The target is bacterial holo-[acyl-carrier-protein] synthase.

Target sequence: MIIGIGTDIIEIERVQRSLDKGDKFQNLVYHPDEIKICENNSNTVSSYSGRFAAKEAFLKALGTGWSGNMKISEIIIKNDSKGKPYIEVEGEVRNIVNQMDVRNIHLSISHSKMYATAFVILEK

Starting nanobody, numbered sequentially along the chain: EVQLVESGGGLVQPGGSLRLSCAASGFDFDFYAMSWVRQAPGKGLEWVAVISDRGFLILYVDSVKGRFTISRDNAKKSLYLQMNSLRAEDTAVYYCARHEYLVGANYGEGIDVRGQGTLVTVSS

Predicted structure:
């Protein structure tokens, strides 16, 4: 049963502006494992932007807004052995996902030259 | 010149409500995360709430959750704080603050501009 759907689109330039100000933005928004992957990508800013869009899409699908102990870095975009992106959660985000009885989290990410977009479905 | 001008403070009884406003000018308001911070008499600054550039990510300090609502209107370049169920402990000068990034950090991290403040007094 689908209990949430979320989508987001972000201008890659907006993420670039934040990254250009130093490394505090990366450490605020991204898990260390994500930073490692993005920094090894030939299109680094696009990689960060797709993950940012995925995190925002996930929060929209969750529908709870942002609560005090949650960290956006606890929404972790990883790749399977075939390179397909998927979401893992930890910390307070995991607690909320478990409380909602979310069984499956579906993710798709797309990029153009100027935009990154993501789509998230939460299933019971 | 970057300016943040707060208004809406005043004297209110416990359990009452106030709505604070902040008018922003001199910068690209819709790029930046925004916060309310407060300073009680004789105390240091306390971060109260943050809202991301597009309003999707919102965080509150635990003491105000369920009572305060942060919001923004990017077309009007304005930030708001609806304060309900006010308590004596909420007495403070409230400041509108701009973060360096499109997503804000907790506890005042990354704030680069602050207004002059508006006084809220909660007293019988």

All structures and outcomes here are computed predictions, and none has been measured.

Applied to the starting nanobody, which is the first template, D53E+E100W is predicted to disfavor binding strongly. In the template, Asp53 of CDR2 forms a salt bridge with the target's Arg14, and Glu100 of CDR3 hydrogen-bonds through its backbone to the target's Lys21. One swap lengthens an acid, and the other replaces an acid with a bulky ring. The design has no reliable pose, and the two effects cannot be separated from this pair alone.

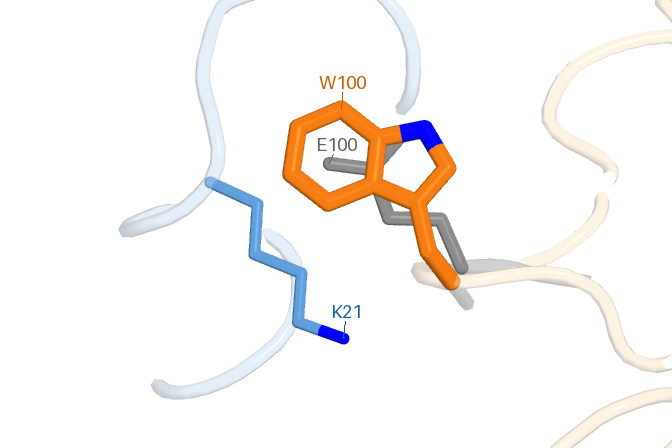
E100W laid onto the template's pose, with the old side chain in gray, the new one in orange and the target's Lys21 in blue. In every panel, a dashed line is a polar contact in that particular model; the discussion ignores those that don't recur across predictions.

The predicted affinity of the A105R design, set against the template, comes out behind. Ala105 in CDR3 rests against Leu28 on a target helix. The arginine cannot be placed with confidence, but a long, charged side chain is plausibly a poor substitute for a methyl group beside a leucine.

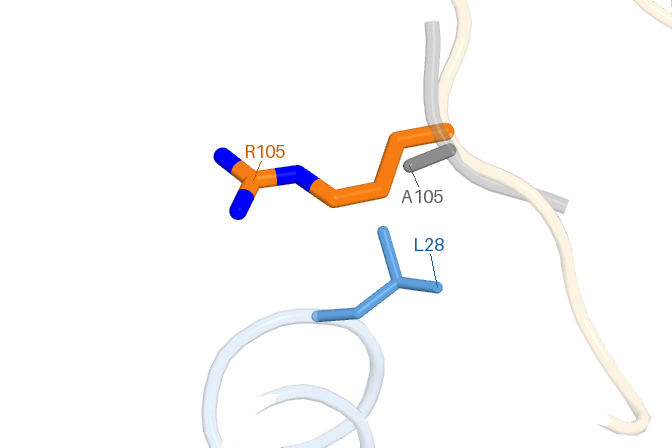
A105R laid onto the template's pose, beside the target's Leu28.

All told, the L102Q design is expected to bind the target about as well as the template does. Leu102 in CDR3 lies against the target's Phe25 and Phe52. Glutamine keeps the contact with Phe52, gives up Phe25 and hydrogen-bonds to the target's Ser18. The polar gain may offset the nonpolar loss, and the template keeps its leucine.

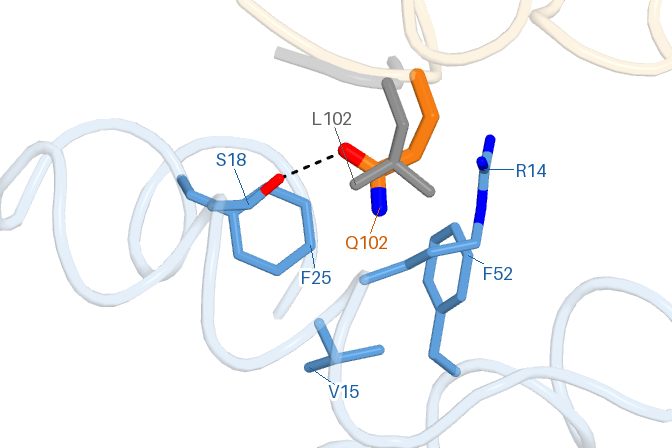
L102Q among the target's Ser18, Phe25 and Phe52.

The F31G+I58T design's modelled engagement with the target fades sharply. Phe31 in CDR1 leans on the target's Arg17, whereas Ile58 in CDR2 has no steady partner on the target. No dependable pose emerges. Glycine removes the ring and makes the loop more flexible, but threonine could also disturb the nanobody's own packing, so neither swap takes the blame alone.

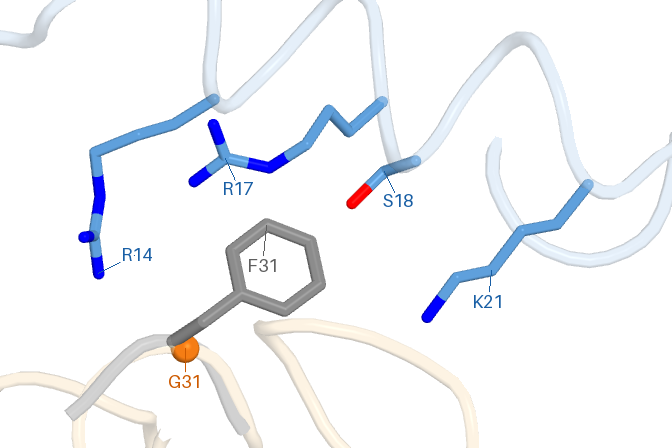
F31G near the target's Arg14, Arg17, Ser18 and Lys21.

The computed grip of the E100D design on the target loosens. Aspartate keeps the charge of the binder's Glu100 but is one methylene shorter. The pose is too uncertain to show whether the backbone hydrogen bond to the target's Lys21 survives. The result suggests that charge alone is insufficient here and that reach also matters.

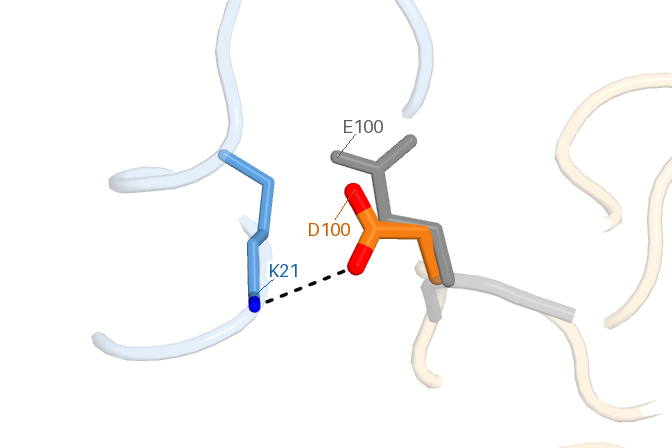
E100D beside the target's Lys21.

Applied to the template on its own, E100W strongly disfavors predicted binding. A large, neutral indole replaces the flexible acid next to the target's Lys21, and again no trustworthy pose results. Together with the aspartate design, this suggests that the position needs both the length and the charge of glutamate. The swap is also enough to account for the large loss with D53E+E100W, leaving the effect of D53E unknown.

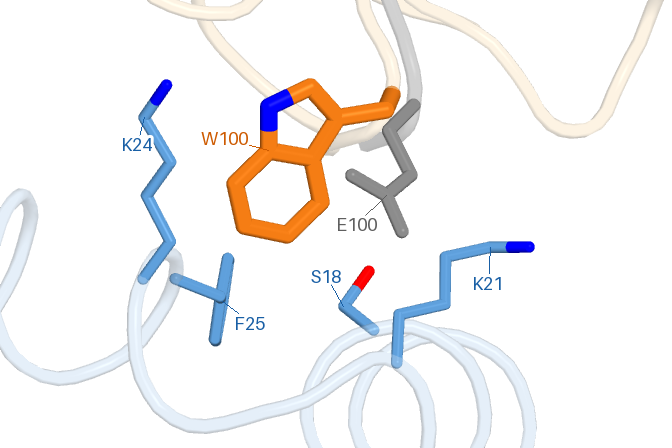
E100W with the target's Ser18, Lys21, Lys24 and Phe25.

Set against the template, the modelled affinity of the F31L design comes out far behind. Leucine keeps this CDR1 position hydrophobic but lacks the flat ring that lies on the target's Arg17. Its own contacts are unresolved. Aromatic faces pair well with arginine, through stacking and cation–π attraction, and an aliphatic side chain may be unable to replace that interaction.

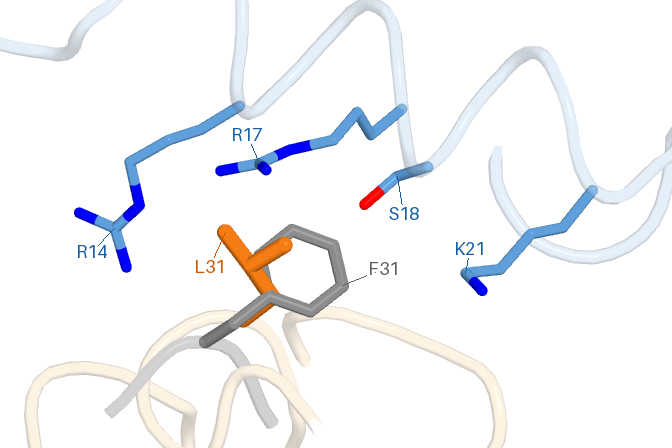
F31L with the target's Arg14, Arg17, Ser18 and Lys21.

All told, the Y101M design is predicted to bind the target more weakly. Tyr101 in CDR3 nestles against the target's Ser18, Lys21 and Phe25, while the methionine design settles into no convincing arrangement. A rigid ring probably covers this helical surface better than a thin, flexible chain can.

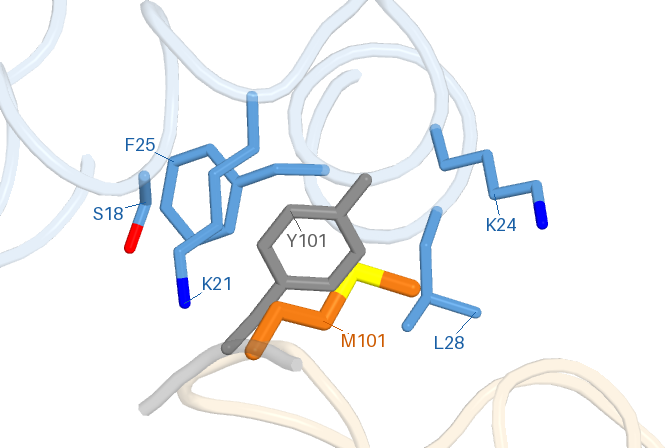
Y101M among the target's Ser18, Lys21, Lys24, Phe25 and Leu28.

The L57F+L59N design's predicted engagement with the target remains about steady. In CDR2, the binder's Leu57 touches the target's Leu59, and the binder's own Leu59 touches the target's Trp66. Phe57 keeps its partner and spreads onto the target's Phe52, Glu56, Trp66 and Ile72. Asn59 stays on Trp66 and adds a hydrogen bond to the backbone of the target's Gly68.

Elsewhere, the binder's Ala105 leaves the target's Leu28, and the binder's Asp53 comes close to the like charge of the target's Glu56. These costs may cancel the local gains, a reminder that more contacts need not mean a better design. Neither swap is kept.

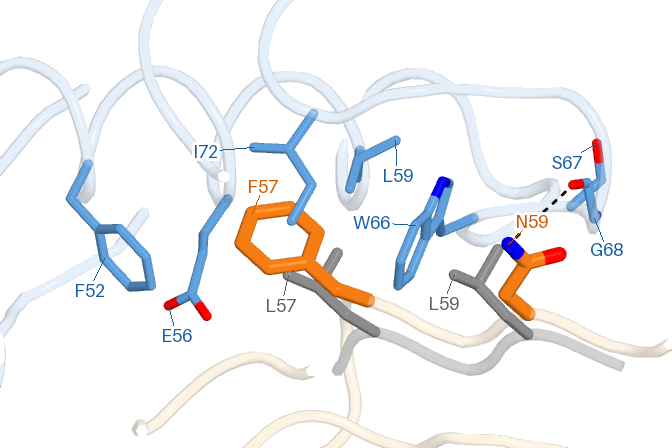
L57F+L59N with the target's Phe52, Glu56, Leu59, Trp66, Gly68 and Ile72.

The modelled grip of the E109W design on the target loosens greatly. Glu109 in CDR3 makes no lasting contact with the target, and the tryptophan design cannot be positioned reliably, so contacts do not explain the loss. The acid may help shape the loop or complement the positive charge of this face of the target.

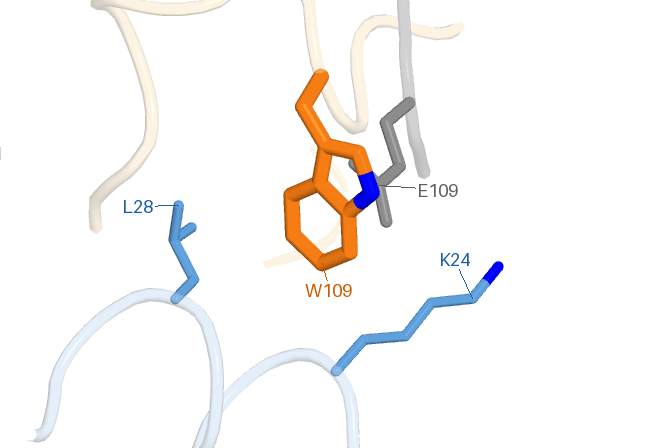
E109W with the target's Lys24 and Leu28.

Applied to the template, still the starting sequence, Y101F+V103I is predicted to favor binding. In CDR3, Phe101 retains the tyrosine's contacts with the target's Ser18, Lys21 and Phe25 and adds Lys24. Ile103 keeps the valine's contact with the target's Phe52 and also reaches Ile72, while the binder's Leu57 picks up the target's Trp66. Dropping a hydroxyl and adding a carbon plausibly refine the nonpolar fit, although neither swap can be credited separately. This design becomes the template.

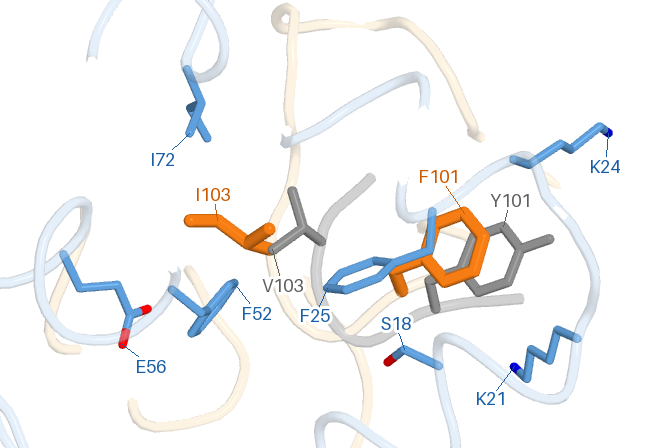
Y101F+V103I with the target's Ser18, Lys21, Lys24, Phe25, Phe52 and Ile72.

The computed affinity of the F31Y design, set against the new template, comes out ahead. Here the binder's Phe31 lies against the target's Arg14 and Arg17. Tyrosine preserves both contacts and extends to the target's Glu13, touching it and forming a hydrogen bond. The likely advantage is that it keeps the ring that leucine and glycine lack while offering a hydroxyl to a nearby acid. The swap joins the template.

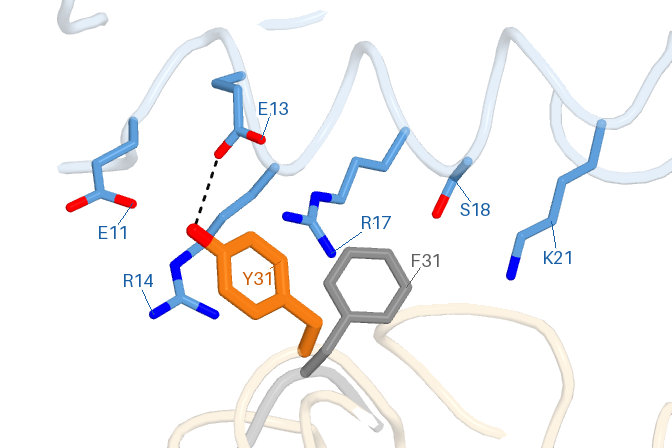
F31Y beside the target's Glu13, Arg14 and Arg17.

All told, the D30M design is expected to bind the target much as the template does. Asp30 in CDR1 now holds the target's Arg14 through both a backbone hydrogen bond and a salt bridge. Methionine keeps only the backbone bond, and the hydrogen bond from the binder's Tyr31 to the target's Glu13 also disappears. The contacts do not show why these losses cost so little, which cautions against attributing tyrosine's advantage to that bond alone. Asp30 stays.

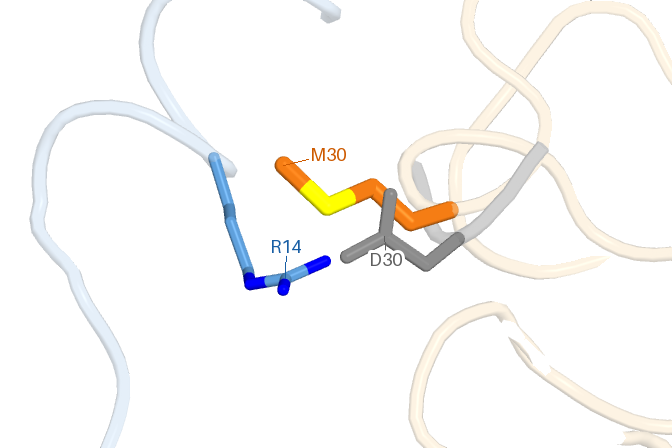
D30M beside the target's Arg14.

The E100D+F101E design's computed engagement with the target fades markedly. In the current template, Glu100 has its backbone bond to the target's Lys21 and also lies along the target's Lys24, forming a salt bridge. Asp100 instead pairs with Lys21. Glu101 still touches the target's Ser18 and Lys21 but loses the ring's contacts with Lys24 and Phe25.

The whole nanobody shifts, and despite some new contacts, its Asp28 and Asp30 lose their salt bridges to the target's Arg17 and Arg14. Its Arg54 also approaches the like charge of the target's Lys60. An extra acid near lysines apparently cannot make up for lost packing, though E100D is unfavorable alone in the starting sequence and may share the cost. The template is unchanged.

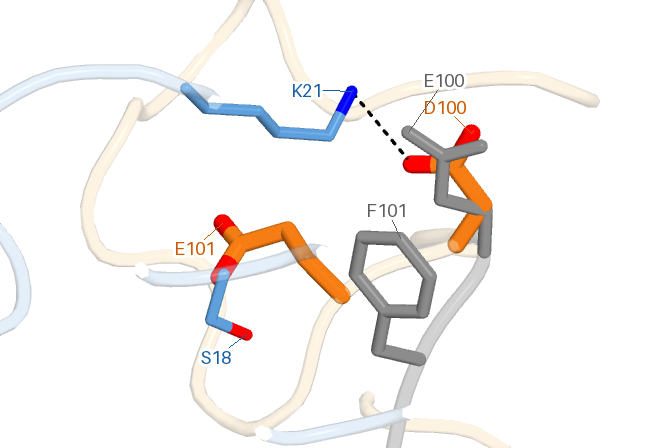
E100D+F101E near the target's Ser18 and Lys21, with the template laid onto the new pose.

The predicted grip of the F101I+I103L design on the target loosens sharply. Of the target residues that Phe101 covers, isoleucine reaches only Ser18. Ile103 sits against the target's Val29, Phe52 and Ile72 in this template, whereas leucine merely grazes Phe25 and Ile72. In CDR1, Asp30 loses its bonds to the target's Arg14, and Tyr31 trades its hydrogen bond with the target's Glu13 for a backbone bond to Arg14. Both swaps remain hydrophobic, so shape is the likely problem, and neither is kept.

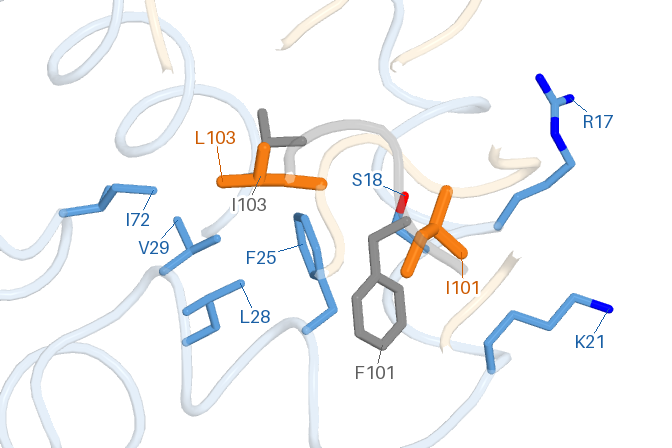
F101I+I103L with the target's Ser18, Lys21, Phe25, Val29 and Ile72.

Applied to the template, S52N favors predicted binding. Ser52 in CDR2 has no steady contact with the target, and asparagine only brushes the target's Glu56. The binder's Phe56 also gains a contact with Glu56, while its Arg54 stops resting on the target's Arg14. So slight a direct contact hardly explains the gain, which may come from a small adjustment of the loop. The swap is kept.

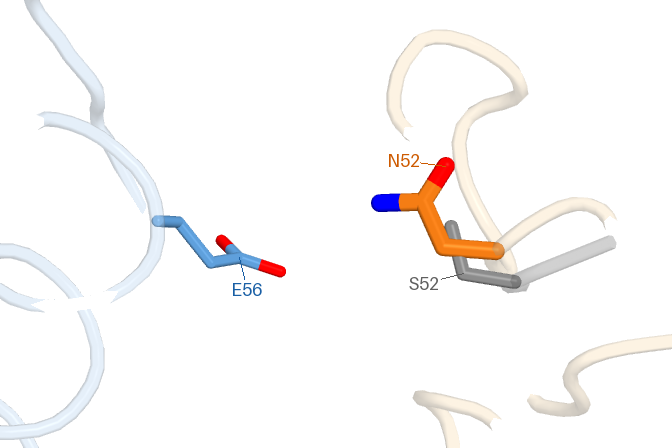
S52N beside the target's Glu56.

The best design of the series is F31Y+S52N+Y101F+V103I, with a confidently modelled interface and far better predicted binding than the starting nanobody.

Final sequence: EVQLVESGGGLVQPGGSLRLSCAASGFDFDYYAMSWVRQAPGKGLEWVAVINDRGFLILYVDSVKGRFTISRDNAKKSLYLQMNSLRAEDTAVYYCARHEFLIGANYGEGIDVRGQGTLVTVSS

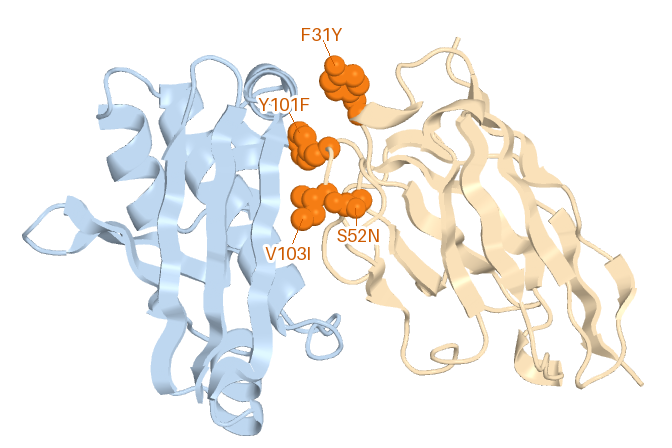
The final complex, with the target in pale blue, the nanobody in pale orange and the side chains of F31Y+S52N+Y101F+V103I as orange spheres.

Against this target, the predictions favor a binder that sets aromatic rings and acids along the basic helical surface running from Arg14 to Lys24. Binder position 31 wants a ring against the target's arginines, with tyrosine the best of those tried. Position 100 wants glutamate, which reaches the target's Lys24. The binder's Asp28 and Asp53 pair with the target's Arg17 and Arg14, and its Arg54 with the target's Asp8 and Glu56, although none of these three is tested alone.

The nonpolar contacts center on CDR3, over the target's Phe25, Leu28, Phe52 and Ile72. The favored combination is phenylalanine at 101 with isoleucine at 103, and alanine does better than arginine at 105. CDR2 covers the target's Leu59 and Trp66 and does better with asparagine than serine at its own position 52. Binder positions 30 and 102, and 57 and 59 as a pair, tolerate the swaps tried without benefiting.

The predictions argue against removing the rings at binder positions 31 and 101, shortening Glu100, placing arginine at 105, or putting tryptophan at 100 or 109, even though 109 has no steady contact with the target. They favor modest swaps that preserve the existing rings and charges while refining the fit.